# Fitting a minibinder to a DUF4376 domain-containing protein

An exposed helical surface that mixes greasy and charged side chains poses a double problem: a binder must cover the hydrophobic groups while finding partners for the charges it shields from water. The site studied here, on a DUF4376 domain-containing protein from Escherichia coli, was such a surface. All structures and binding effects below are model predictions, and none was measured experimentally.

Target sequence: TGEKLVITGPGPLPSSVTTEPPGTSADVYRDGQWVTDLSAARGIKNGEINDWRNRMENAGYIMEYNGRKWDYGKATQDRLEPSVTAARAGKLPAEFFWTDAENNDVPMSADELIALSEAVGEAMFKKGLEIHIRQREMKKELAGMDNAGEIMKFTPGWKTT

Starting 85-residue minibinder: RLEELEDFLEELLDRFDVDEFEGNLDDFFDLIAEEFGLDIDDEDESEFVRFLRNAARAFRSLSEESRKRILSDAVAEFGEIFGEQ

Co-folded model of the target and the binder:
Amino acid sequence: TGEKLVITGPGPLPSSVTTEPPGTSADVYRDGQWVTDLSAARGIKNGEINDWRNRMENAGYIMEYNGRKWDYGKATQDRLEPSVTAARAGKLPAEFFWTDAENNDVPMSADELIALSEAVGEAMFKKGLEIHIRQREMKKELAGMDNAGEIMKFTPGWKTT
Amino acid sequence: RLEELEDFLEELLDRFDVDEFEGNLDDFFDLIAEEFGLDIDDEDESEFVRFLRNAARAFRSLSEESRKRILSDAVAEFGEIFGEQ
Repeated sequence: TGEKLVITGPGPLPSSVTTEPPGTSADVYRDGQWVTDLSAARGIKNGEINDWRNRMENAGYIMEYNGRKWDYGKATQDRLEPSVTAARAGKLPAEFFWTDAENNDVPMSADELIALSEAVGEAMFKKGLEIHIRQREMKKELAGMDNAGEIMKFTPGWKTT
Repeated sequence: RLEELEDFLEELLDRFDVDEFEGNLDDFFDLIAEEFGLDIDDEDESEFVRFLRNAARAFRSLSEESRKRILSDAVAEFGEIFGEQ
């Protein structure tokens, strides 16, 4: 039950109240005008970098393996797990197949499926490392900015080129 | 240092039992952070532990031999980045 200031009288506004809106979500009100707080701006952009990291960690990707393109990522690994478990136990169904990224059903032996699953795991690890490195890189870049406009224009993403 | 980072990663991953990973991830996360003195209120350390959680998930489908090879490759290719402050 938070209370907020309500101004209901006809009198003039107190000098600490402004009719000017803030220019960005990082602005704080000081001395009768909105100014950008560098610490708040960095906090906002650090949050955007973390949002980017979360999206990249949960995205689906495509790798090349044995001349074919295959989906990989957390969802793919979860889908593979029951069949890989069966393959290791010698219980993989006859005529088993796994579907590649181009929607072709590729026949798989137990050994081939286990090898594919290992390729998926390796790709996931390398992508996770790339994401982590890029996240740290972006936060370091952001921390080196001392201009509020520059900070608020920063957009998380992979390096271009 | 690359050697210190490799030893750190190997120790963490040796303590991470992929077959016991299900349902216990948060407990492993807390144990790892406590064991290695990681301050999860420190943003960089918290994000590193999150990376280790995702690495453990990726390792779920790997043989012991493949895990060893991939760690060695990661140290060789990205070890300088892990060693930076």

The binder's helices 3 and 4 lay across a hydrophobic strip formed by the target's Met124, Phe125, Leu129 and Ile133. Each round mutated the best design so far, called the parent, and was compared with it.

## The polar rim and the end of helix 4

Round 1 combined F48Y and R60I, and scored below the parent. On helix 3, the binder's Phe48 had grazed the target's His132, while Arg60 had bonded to the target's Gln77, Asp78 and Glu81. The variant could not be placed reliably. Isoleucine cannot make those polar bonds, but the two mutations' effects were not separable.

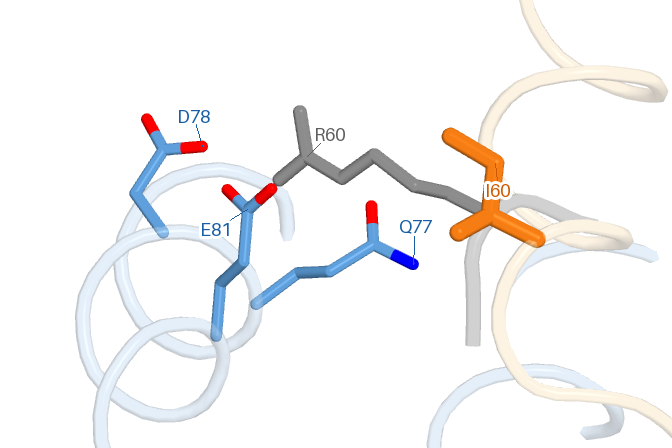
R60I beside the target's Gln77, Asp78 and Glu81, with the old side chain gray, the new one orange and target residues blue. Dashes in these pictures mark polar contacts in a single prediction; the text goes by what most predictions agree on, which may be fewer bonds.

In round 2, R69K was predicted to be deleterious. Arginine on helix 4 had formed a salt bridge with the target's Glu122, whereas lysine held no lasting contact. Since the charge was conserved, arginine's reach and broad guanidinium group probably mattered.

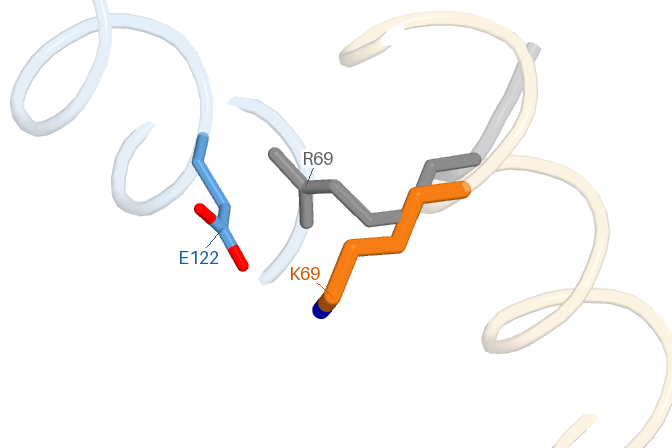
R69K and the target's Glu122.

S66E, in round 3, scored far below the parent. The binder's Ser66, early in helix 4, had hydrogen-bonded to the target's Glu118, and the variant had no dependable pose. A carboxylate was plausibly repelled by this acidic edge.

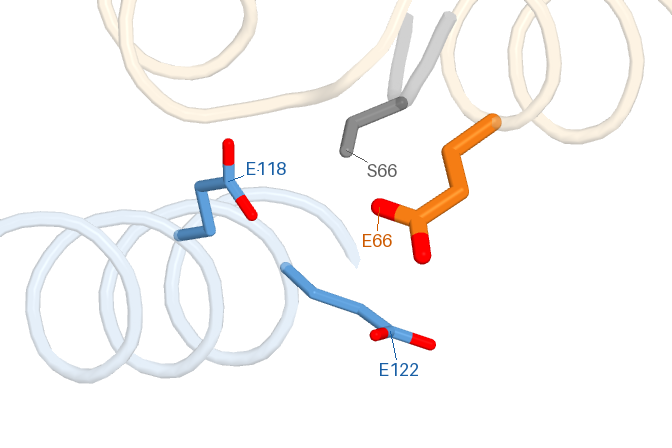
S66E near the target's Glu118 and Glu122.

Round 4 paired F78L with F82Y and was predicted to be beneficial. Late in helix 4, Leu78 kept the phenylalanine's contact with the target's Leu129 but gave up Ile133. Tyr82 left Leu129, hydrogen-bonded to the target's His132 and rested against Arg136. Its hydroxyl may have suited this polar border, although neither mutation was tested alone. Both were carried forward.

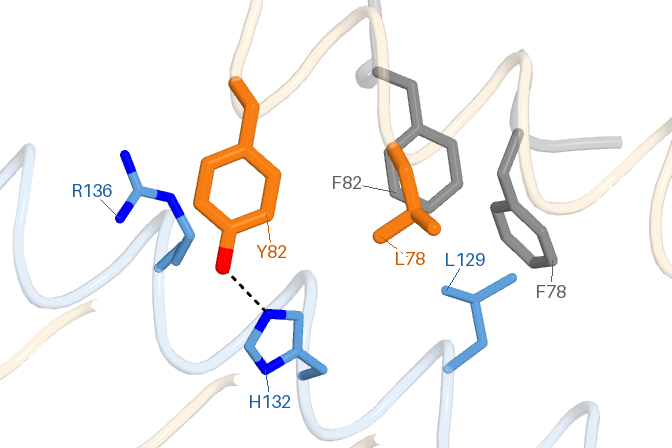
F78L and F82Y with the target's Leu129, His132 and Arg136, the old binder overlaid on the new pose.

## The middle of helix 3 and its neighbours

The R57Q and L78I pair of round 5 scored far below the new parent. The binder's Arg57 had hydrogen-bonded to the target's Gln77 and Lys74 backbone and formed a salt bridge with Asp78, while Leu78 had touched the target's Leu129. With a shorter, neutral residue at one site and a β-branched one at the other, the binder's placement became uncertain.

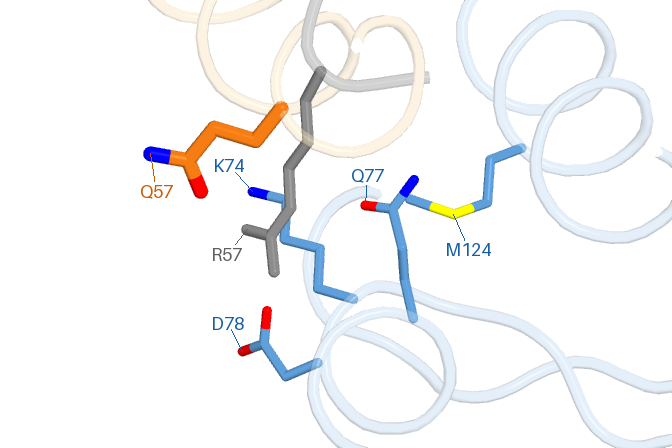
R57Q overlaid on the earlier pose, with the target's Lys74, Gln77, Asp78 and Met124.

For round 6, F51L with I70W, the prediction was strongly deleterious. The binder's Phe51 had covered the target's Gly128, Leu129 and His132, and Ile70 on helix 4 had lain against Glu122 and Phe125. No trustworthy complex emerged to show whether the lost ring or the added bulk was responsible.

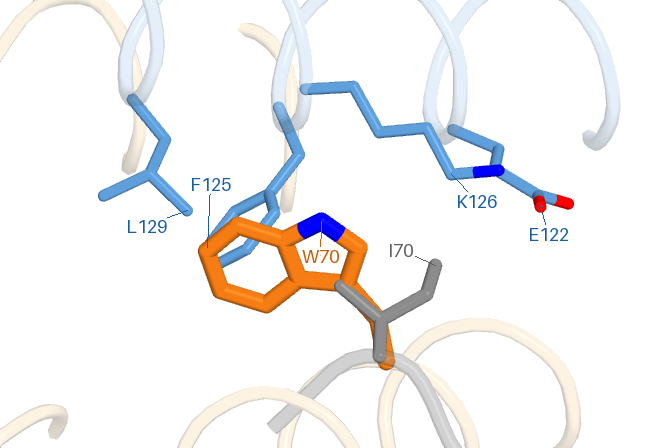
I70W overlaid on the earlier pose, with the target's Glu122, Phe125, Lys126 and Leu129.

Round 7 tested R57Q alone, which scored far below the parent. Again the pose was unresolved, suggesting that glutamine could not replace arginine's polar network. This mutation was enough to account for round 5, leaving the effect of L78I unknown.

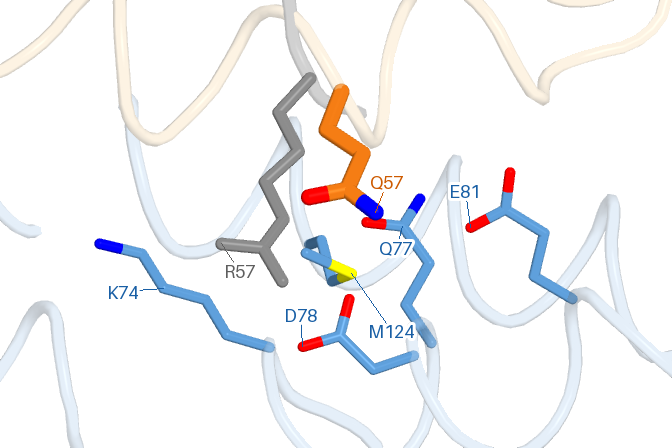
R57Q overlaid on the earlier pose, among the target's Lys74, Gln77, Asp78, Glu81 and Met124.

In round 8, R57Y with L71F was predicted to be neutral, and the parent was retained. Tyr57 kept only a backbone hydrogen bond to the target's Gln77, while the binder's Arg60 gained a salt bridge with the target's Glu81. Position 71 on helix 4 made no stable target contact before or after. Positive charge at position 57 thus seemed dispensable in this pairing, perhaps because tyrosine supplied bulk that glutamine lacked.

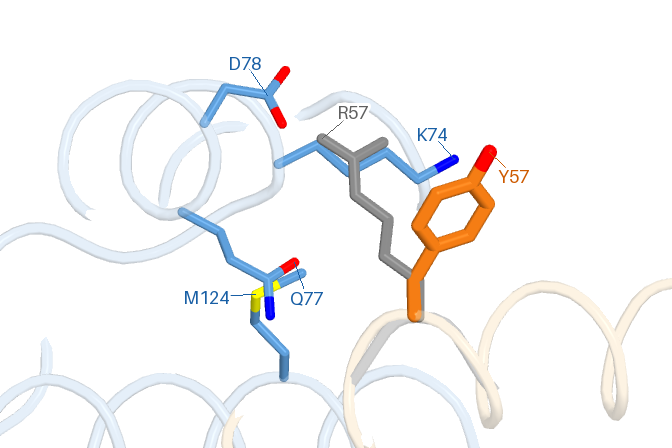
R57Y with the target's Lys74, Gln77, Asp78 and Met124.

A55V scored about level with the parent in round 9 and was not kept. Valine on helix 3 met the target's Phe125 as alanine had, so there was apparently room for a little more hydrocarbon but no net reward.

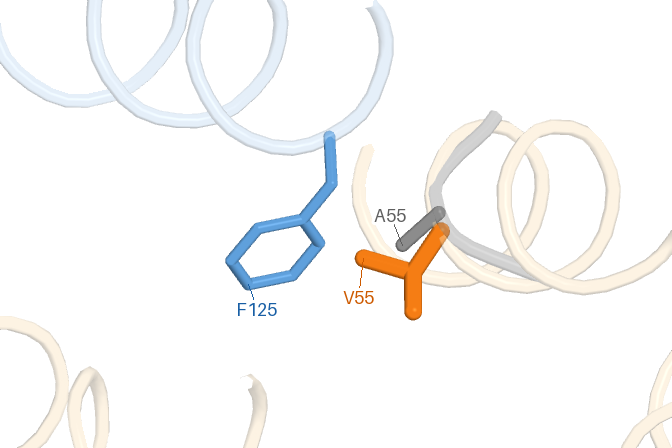
A55V against the target's Phe125.

Round 10 isolated F51L, which was predicted to be strongly deleterious. The model could no longer position the binder with confidence. A flat ring probably fitted the shallow surface over the target's Gly128, between Leu129 and His132, better than branched leucine did. This could explain round 6 without implicating I70W.

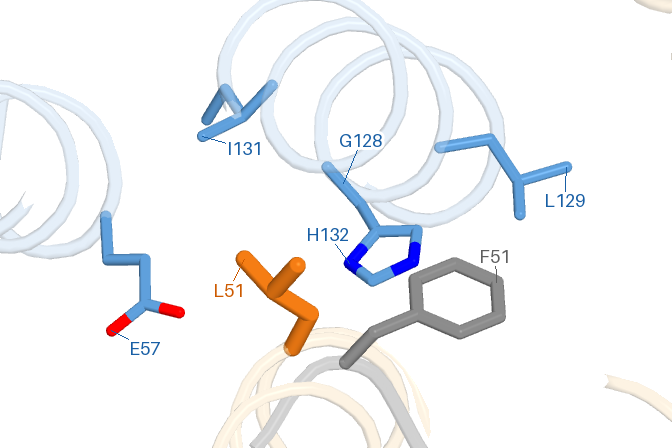
F51L near the target's Gly128, Leu129 and His132.

## Along the hydrophobic strip

With I70L, round 11 scored above the parent. Leucine preserved the contacts with the target's Glu122 and Phe125 and also reached Lys126, while the binder's Ala74 gained contact with the target's Leu129. Moving the branch point outward presumably seated helix 4 more closely. The mutation was adopted.

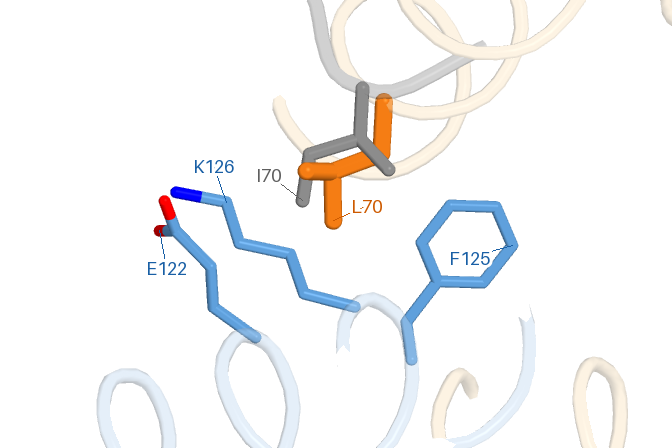
I70L with the target's Glu122, Phe125 and Lys126.

The prediction for Y82K in round 12 was deleterious. Lysine lost the tyrosine's hydrogen bond to the target's His132 and found no steady partner. The binder's Asp44 and Glu47 also lost their salt bridges with the target's Arg136, suggesting that a flexible cation suited this basic corner poorly.

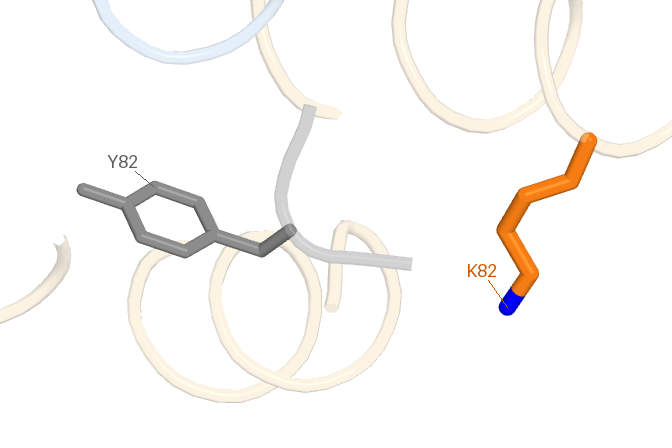
Y82K, with the old binder overlaid on the new pose and no target residue near enough to draw.

Round 13 brought F59H and E77A together and scored far above the parent. On helix 3, His59 only brushed the target's Phe125, which phenylalanine had contacted more fully. On helix 4, Ala77 settled against the target's Leu129 and Ile133, which glutamate had merely skimmed. Removing a charge beside the hydrophobic strip was a plausible cause, but neither mutation was isolated. Both entered the parent.

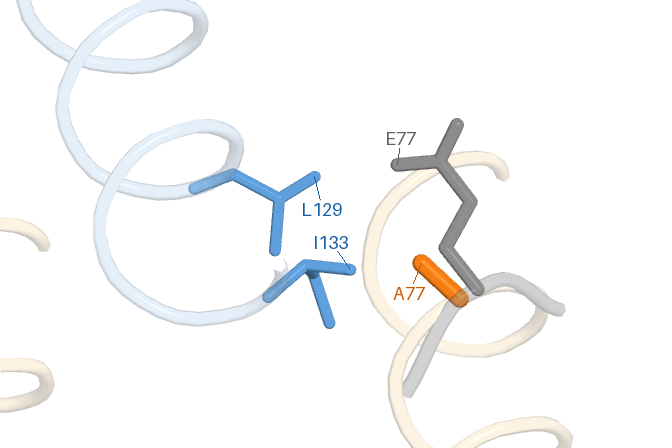
E77A beside the target's Leu129 and Ile133.

## The target-facing side of helix 3

R57E and A58W, in round 14, were together predicted to be strongly deleterious. The binder's Arg57 had by then formed salt bridges with the target's Asp78 and Glu81, whereas glutamate held no stable contact. Ala58 had nestled against the target's Met124 and Phe125; tryptophan instead met Gln77, Glu81 and Ser117, and the pose shifted. Charge repulsion, crowding or both may have been responsible.

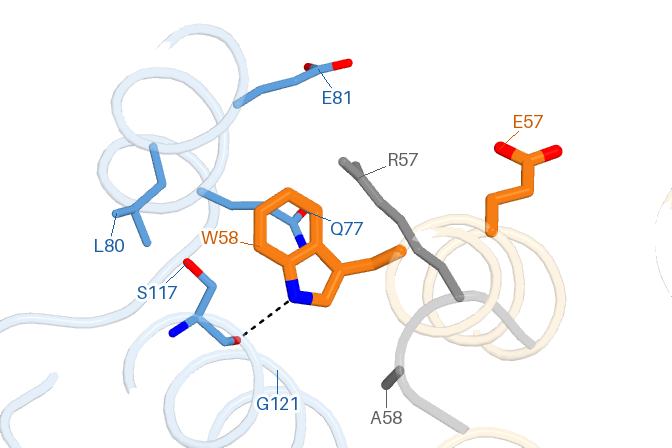
R57E and A58W near the target's Gln77, Glu81 and Ser117, the old binder overlaid on the new pose.

Round 15, R50Y with F51N, scored far below the parent. The binder's Arg50 had lain against the target's Arg53 and formed a salt bridge with Glu57, and the variant had no reliable pose. Losing the Phe51 ring might have sufficed, as in round 10, so R50Y could not be judged separately.

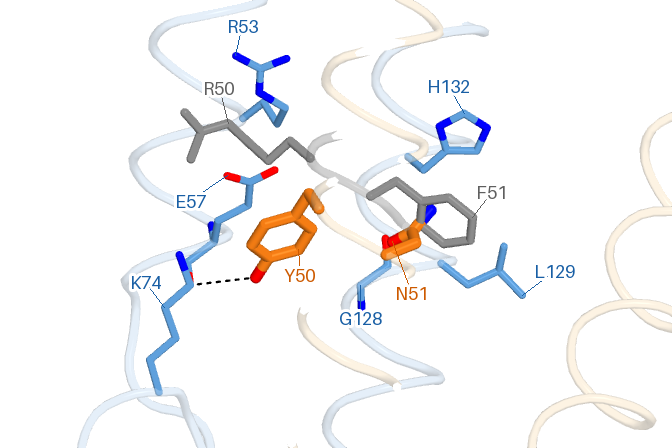
R50Y and F51N with the target's Arg53, Glu57, Leu129 and His132.

In round 16, E47D was predicted to make little difference and was set aside. Aspartate kept the salt bridge to the target's Arg53 and the hydrogen bond to Gln135, exchanging contact with Asn50 for a salt bridge to Lys139. Charge appeared to matter more than length here.

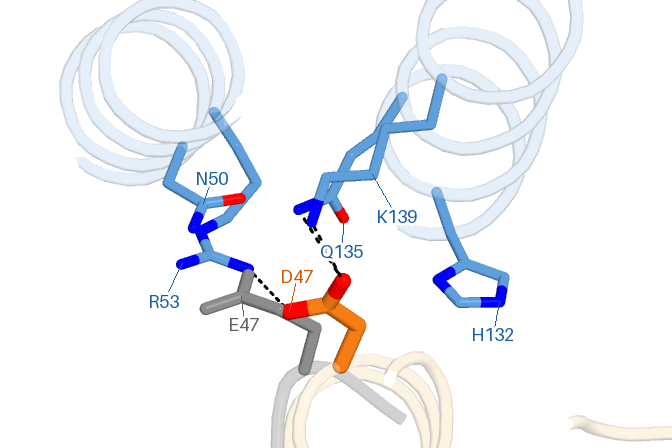
E47D among the target's Asn50, Arg53, Gln135 and Lys139.

F48Y on its own scored far below the parent in round 17. Phenylalanine had rested against the target's His132, but tyrosine hardly reached it, and the binder's Ile81 lost contact with the target's Glu137 and Lys140. The hydroxyl may have disturbed local packing, although the contacts did not fully explain so large an effect.

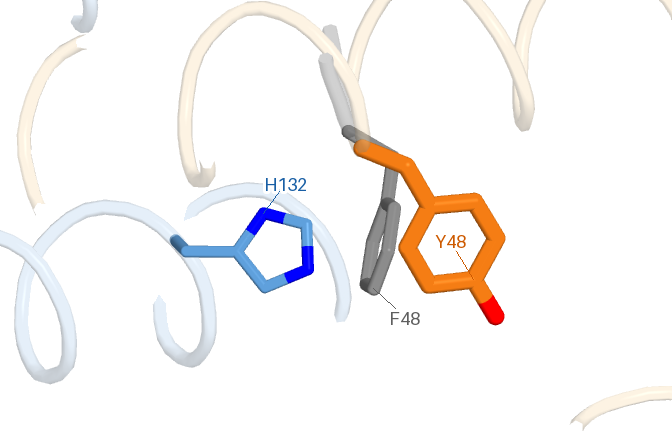
F48Y beside the target's His132.

## The interface as a whole

The best design came from round 13 and carried F59H, I70L, E77A, F78L and F82Y. It scored far above the starting binder, with a confidently modelled interface.

Final sequence: RLEELEDFLEELLDRFDVDEFEGNLDDFFDLIAEEFGLDIDDEDESEFVRFLRNAARAHRSLSEESRKRLLSDAVAALGEIYGEQ

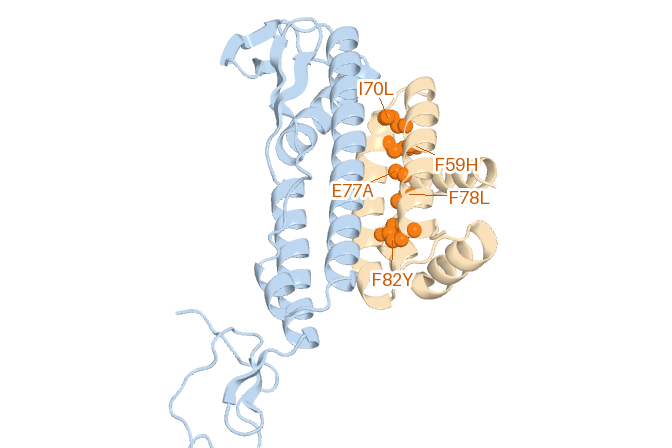
The final complex, with the target pale blue, the binder pale orange and side chains that differ from the start as orange spheres.

The predictions favored a close-fitting, nonpolar centre. The binder's Phe51 covered the target's Gly128, Leu129 and His132, with Phe48 also against His132. Small side chains at binder positions 55, 58, 74 and 77, together with Leu70 and Ile81, followed the strip from the target's Met124 to Ile133. The binder's Tyr82 added a ring and a hydrogen bond at the target's His132.

Around that centre, they favored complementary charge: arginine at binder position 69 for the target's Glu122, either acid at position 47 for the target's Arg53, and arginine at position 57 for the target's Asp78 and Glu81, although tyrosine was tolerated there alongside L71F. They argued against losing the ring at binder position 51, adding a hydroxyl at 48, and placing glutamine at 57, glutamate at 66 or lysine at 69 or 82.